A tyrosine stands out from an exposed β-strand of our target, an OsmC family protein from Thermococci, with a glycine leaving open space on the strand beside it. Against this surface sits a minibinder of 63 residues, made of one strand and two helices.

Target sequence: MEEWTFYVTGKSLSDTKLLAKVRDFEVLVDEPAEIGGTDGGPNPVEYLLVALAGCLNVTIRGIAGERGISVESLGLAITGKLNPAKFQGISEEGRAGFTEVTVSVYLKTDAPKEKIEELLKEVEERCPVTDNLKNETPIRIVLKE

Starting binder: SYYFVFIDGSNTEKSKKKDKEGFEAFIRFVKKDEAAANSSKKKKLAIFDEYHREMMAIMKKYQ

That tyrosine is the target's Y106, and the glycine is G75. The binder's strand pairs with the tyrosine's strand, while its helices lie across the face of the sheet. Every target residue we meet is numbered 72 or higher, so lower numbers belong to the binder. All structures and binding outcomes here are computational predictions, and none has been measured experimentally.

What happens if we make D8→Y and F26→R together? The binder's loop residue D8 only grazes target V101, T102 and V103, while F26, on the first helix, rests against S73, L74, G75, Y106 and L107. The pair is expected to hurt. The variant has no reliable placement on the target. Burying a charge where the ring sits is a plausible cost, but we cannot separate the two mutations.

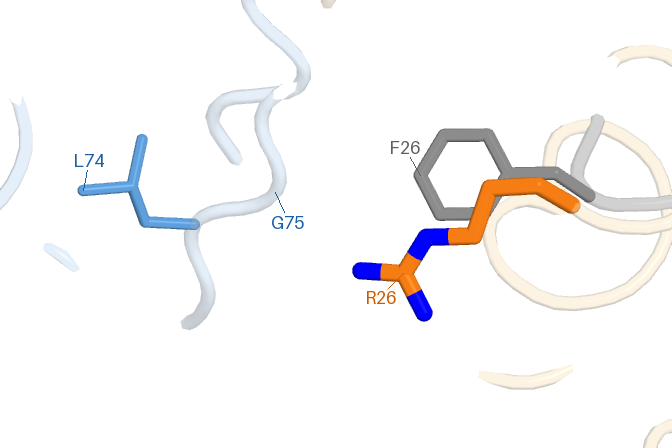
F26→R near target L74 and G75, with the old binder laid onto the new pose, the old side chain gray, the new one orange and target residues blue. Here and below, any dashes link polar atoms that lie close in one sampled model; the text goes by what most predictions agree on, which may be fewer bonds.

How about F4→H with V5→I, both in the binder's strand? F4 pairs its backbone with target L107 and touches K113 and I116, while V5 leans on Y106. Predicted binding stays about the same. Yet H4 now meets Y106, and I5 pairs with V105 and contacts I116, E117 and L120. Side chains alternate between the faces of a strand, so this exchange suggests a slip of one residue, with binder Y3 taking over at K113 and I116.

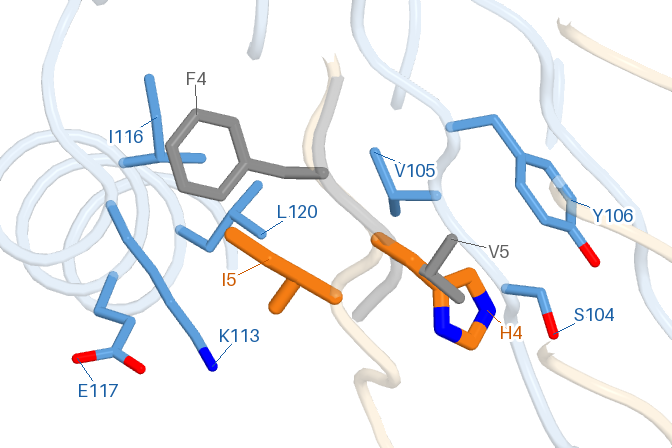
F4→H and V5→I with target V105, Y106, K113, I116, E117 and L120.

What does F26→I do by itself, at the ring that covers target S73 through G75, Y106 and L107? It is predicted to diminish binding. No dependable bound arrangement emerges, so we can only suppose that a short, branched side chain covers this patch less well.

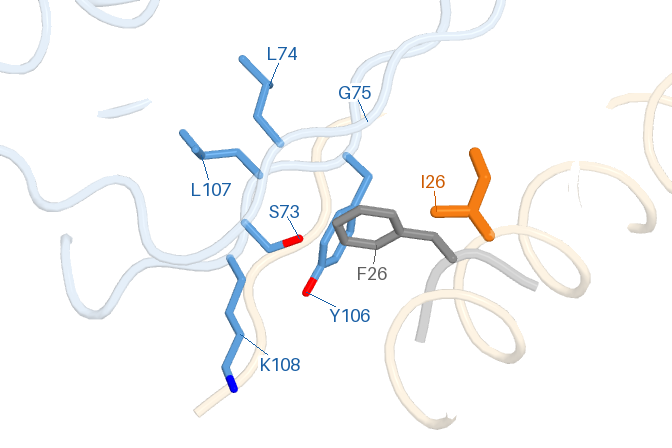
F26→I beside target S73, L74, G75, Y106 and L107.

And S1→Y, at the tip of the binder's strand? The serine hydrogen-bonds to target E72 and touches K108. This step is expected to make little difference. The tyrosine merely brushes K108 and T109, which suggests that the serine's contacts contribute little.

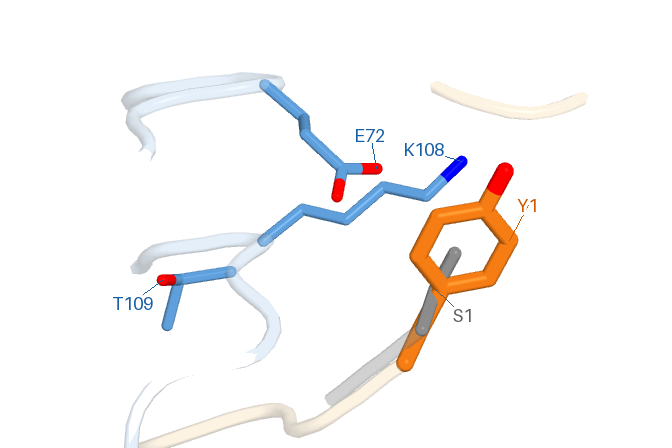
S1→Y with target E72, K108 and T109.

What follows from combining Y2→S and Y51→R? Y2 lies against target T109 and shares a backbone hydrogen bond with it, while Y51, on the second helix, skims G75 and Y106. The combination is expected to hurt. Its position on the target is too uncertain to read contacts from. Either ring might support the interface or the binder's own fold.

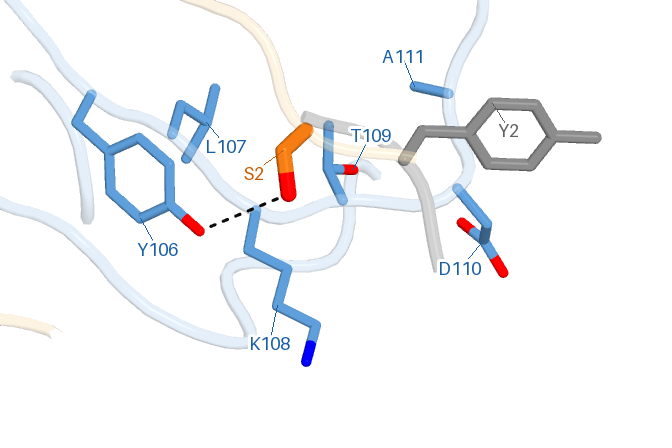
Y2→S near the target stretch from Y106 to A111.

Where do F6→Y and S10→R take us? F6 pairs with the backbone of target V105 and presses on L120, while S10, in the loop, has no lasting partner. Predicted binding is essentially unchanged, so the starting design remains the current lead. Y6 moves over to T102, and R10 forms a salt bridge with E100. The arginine also approaches the positive K81, which may offset that attraction.

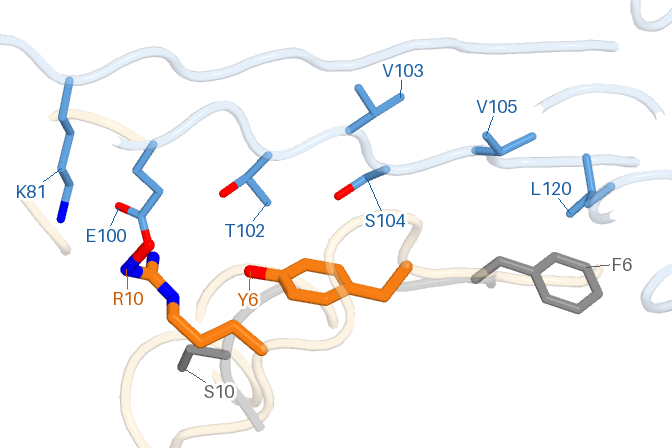
F6→Y and S10→R with target K81, E100, T102, V105 and L120.

What if that same F6, with its hold on target V105 and L120, undergoes F6→K alone? This is predicted to boost binding, and the variant becomes the current lead. K6 lies against T102, binder Y3 reaches I116 and the backbone of K113, and D8 gains a backbone hydrogen bond to T102, though M59 leaves A77. Lysine is poorly suited to the greasy surface at L120, so it may settle the strand into the slipped pairing more firmly than tyrosine does.

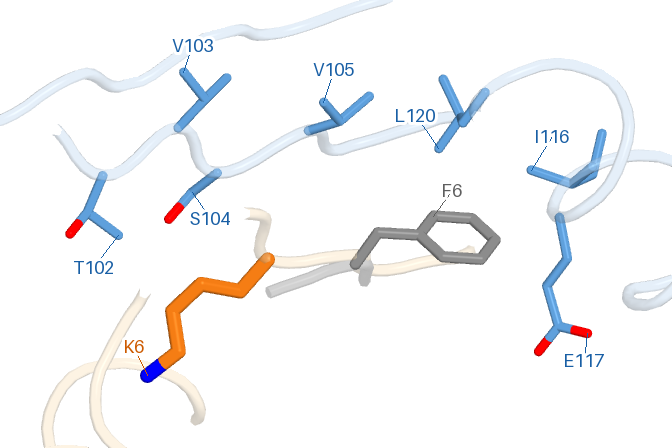
F6→K with target T102, S104, V105 and L120.

What comes of V30→D, on the binder's first helix? The valine rests against target S73. The mutation is expected to help, and we carry it forward. Aspartate hydrogen-bonds to S73, probably giving the hydroxyl a partner that valine cannot offer. That apparently outweighs the losses elsewhere, as Y3 gives up its bond to K113 and F26 draws away from S73 and L107.

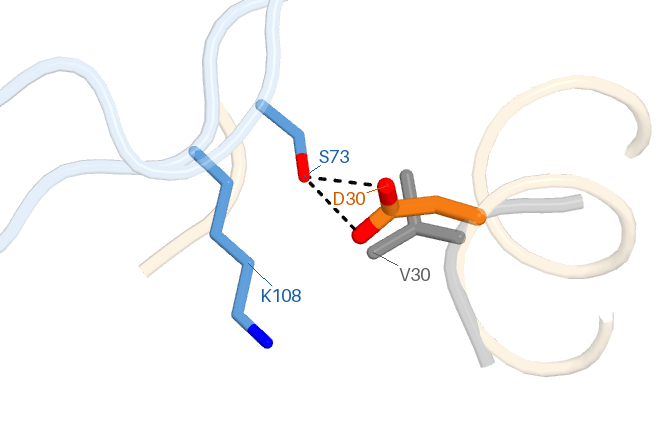
V30→D beside target S73 and K108.

Does S1→N change anything? In the current lead, S1 pairs its backbone with target T109. The predicted effect is neutral. Asparagine makes the same bond, as we might expect of an interaction that needs no particular side chain.

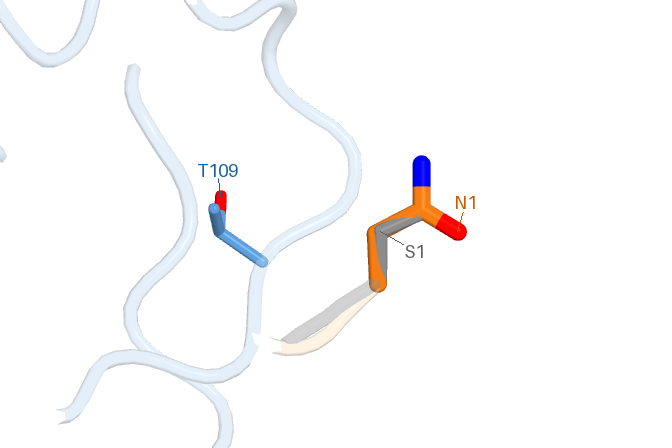
S1→N next to target T109.

What about D30→E, which lengthens the acid bonded to target S73 by one carbon? It is predicted to diminish binding. Glutamate touches S73 and K108 and even forms a salt bridge with the lysine, but the hydrogen bond to serine is gone. The placement of the carboxylate seems to matter more than an extra charge pair.

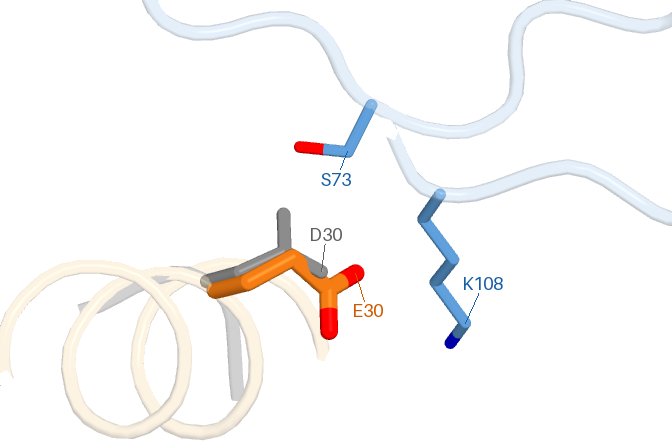
D30→E beside target S73 and K108.

And how does D30→A fare, putting a methyl group in place of that partner for target S73? It too is expected to hurt. Alanine hardly reaches the serine, although binder F26 regains contact there. Of valine, glutamate, alanine and aspartate, only aspartate makes the hydrogen bond, which is the likeliest reason for its advantage.

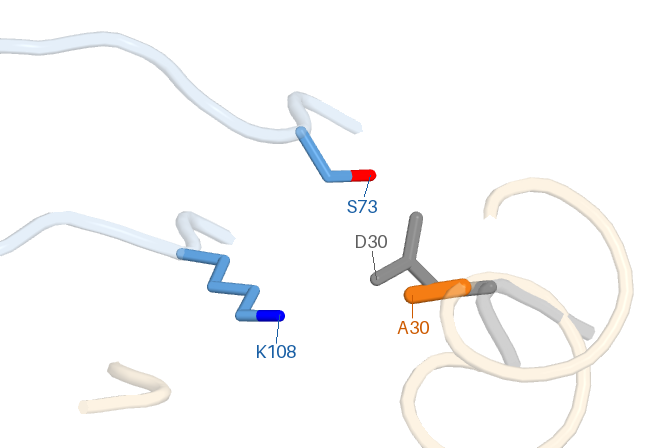
D30→A beside target S73 and K108.

How does F26→I play out in the current lead, where the ring lies on target L74, G75 and Y106? It is predicted to diminish binding sharply. Isoleucine keeps only Y106. Farther off, binder I7 loses its backbone pairing with V103, D8 its bond to T102, and E34 its salt bridge to K108, against new packing of I7 on V103 and M59 on A77. The flat ring probably fills the space over the glycine and steadies the whole binder.

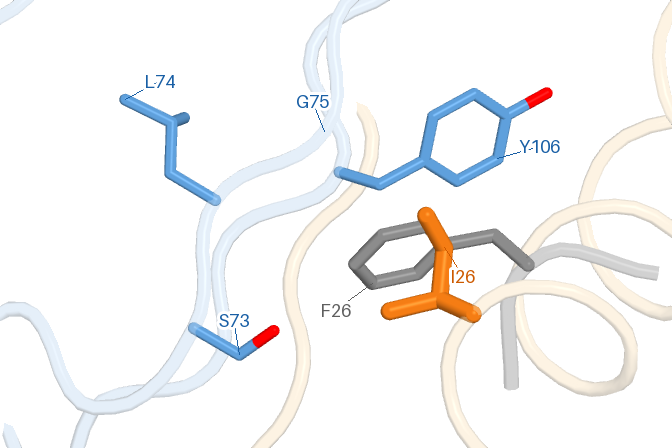
F26→I with target S73, L74, G75 and Y106.

What should we expect from Y3→R with G22→A? Y3 pairs with target L107, hydrogen-bonds to the backbone of A111, and nestles among T109, K113 and I116. G22, in the first helix, scarcely meets Y106. Binding is predicted to hold steady. Arginine keeps both bonds but loses the packing, and alanine stays at the fringe of Y106. The bonds may be what counts at position 3, unless alanine compensates by stabilizing its helix.

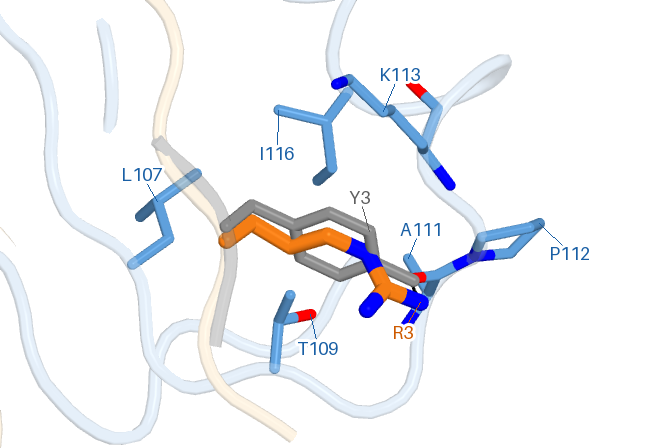
Y3→R with target L107, T109, A111, K113 and I116.

What does the larger ring of F4→W bring? With the strand shifted, F4 now sits against target S104 and Y106. This step is expected to hurt. Tryptophan retains Y106 but loses S104, perhaps because its bulk cannot settle between the two.

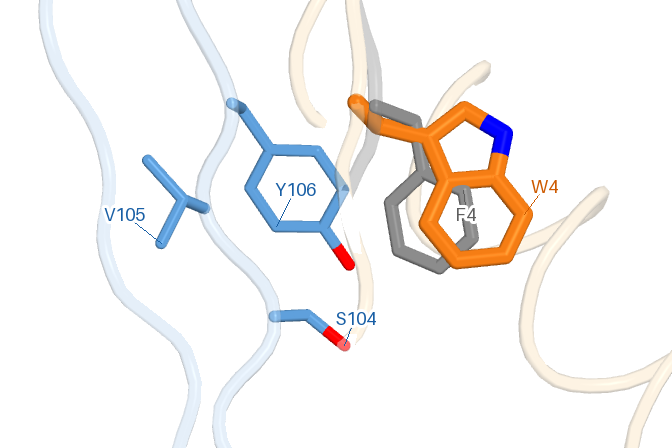
F4→W with target S104, V105 and Y106.

What happens with E34→K and M59→N, one on each binder helix? E34 forms a salt bridge with target K108, and M59 touches T79. Together they are predicted to boost binding, and both enter the current lead. K34 makes a salt bridge with E72 and a hydrogen bond to S73, despite the nearby positive K108, while N59 largely withdraws from T79. The lysine's new partners offer a plausible explanation, but neither mutation is tested alone.

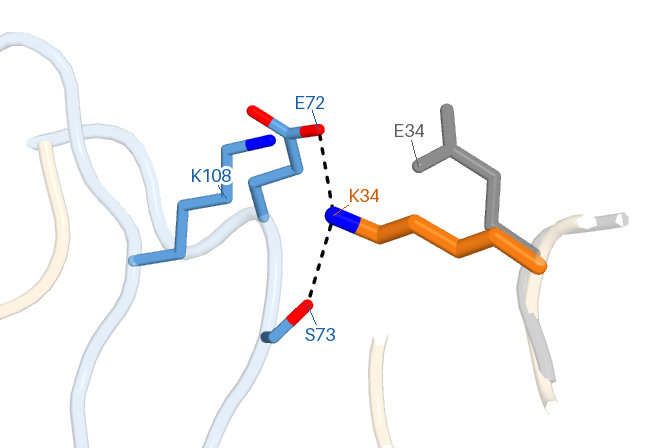
E34→K with target E72, S73 and K108.

How do Y2→I and V5→I work out in the strand? Y2 lies along target K108, while V5 pairs with V105 and touches L120. The pair is expected to hurt. Those contacts all survive, and I5 adds I116, so the local packing does not explain the result. Binder K34 does trade its salt bridge with E72 for a bond to that residue's backbone, which might contribute.

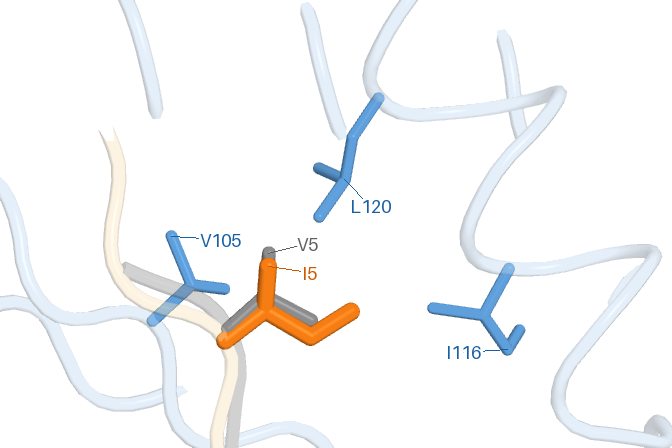
V5→I with target V105, I116 and L120.

What about I7→M and D8→G, where the binder's strand gives way to its loop? I7 pairs with the backbone of target V103, and the backbone of D8 bonds to T102. This step is expected to help, and we keep both mutations. M7 preserves the pairing and adds packing against V103 and E124, G8 makes only glancing contact, and F26 returns to S73. Methionine's reach, glycine's flexibility or the removal of a charge could each play a part.

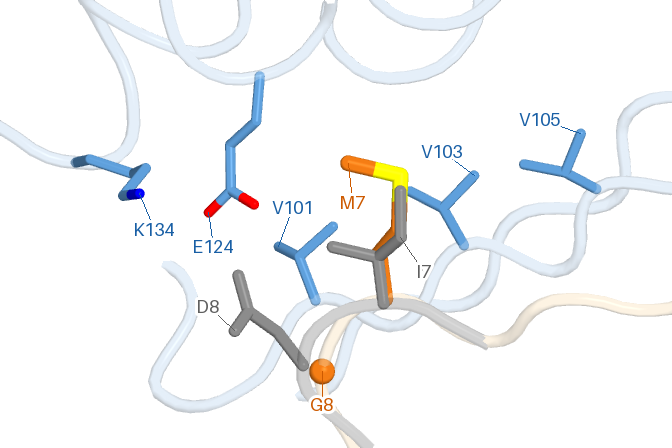
I7→M and D8→G with target V101, V103, V105, E124 and K134.

What do Y2→D and G22→W do together? Y2 still rests on target K108, and G22 is barely within reach of Y106. They are predicted to diminish binding. Yet D2 keeps K108 and hydrogen-bonds to Y106, W22 reaches A77 and S104, and binder Y3 bonds to the backbone of K113. These added contacts do not account for the outcome. Aspartate's poor fit to β-strands or crowding by tryptophan might.

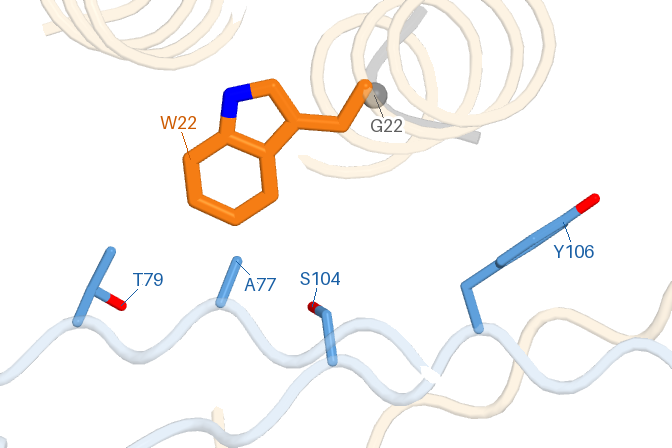
G22→W with target A77, T79, S104 and Y106.

The best design of the series therefore carries F6→K, I7→M, D8→G, V30→D, E34→K and M59→N. It is predicted to bind far better than the start, and its interface is modelled with confidence.

Final binder: SYYFVKMGGSNTEKSKKKDKEGFEAFIRFDKKDKAAANSSKKKKLAIFDEYHREMMAINKKYQ

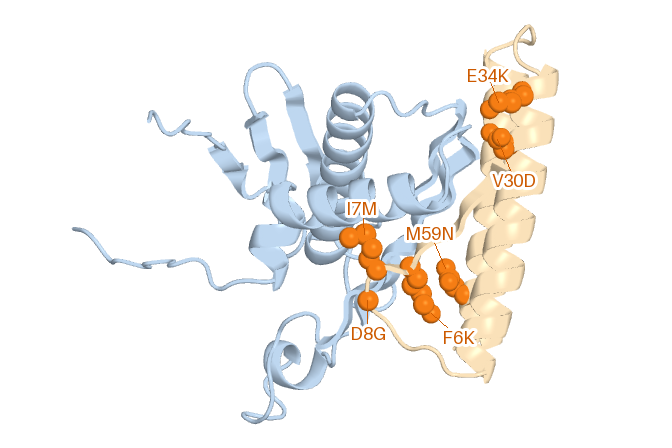
The whole final complex, with the target pale blue, the binder pale orange and side chains that differ from the start as orange spheres.

So what does this target want from a binder? The predictions favor a strand that extends its sheet, with binder positions 1, 3, 5 and 7 pairing with target T109, L107, V105 and V103. Position 1 tolerates varied side chains, and position 3 suits one long enough to hydrogen-bond to the backbone of A111. Valine at 5 and methionine at 7 supply nonpolar packing toward the target's helix at L120 and E124, the methionine in company with glycine at 8. On the strand's other face, the predictions favor phenylalanine at 4, against S104 and Y106, and lysine over an aromatic ring at 6, beside T102.

From the binder's first helix, the favored design brings F23 against target Y106 and, above all, lays the flat ring of F26 over G75. The neighboring polar patch prefers a short hydrogen-bond acceptor, aspartate, at 30 for S73, and accommodates lysine at 34 beside E72 and S73, a mutation tried only alongside asparagine at 59. The predictions argue against giving up the ring at 26, lengthening or trimming the aspartate at 30, and enlarging the ring at 4. They also counsel caution over replacing Y2, although every such variant carries a second mutation. On this surface, they favor side chains of the proper length and shape over simply adding contacts.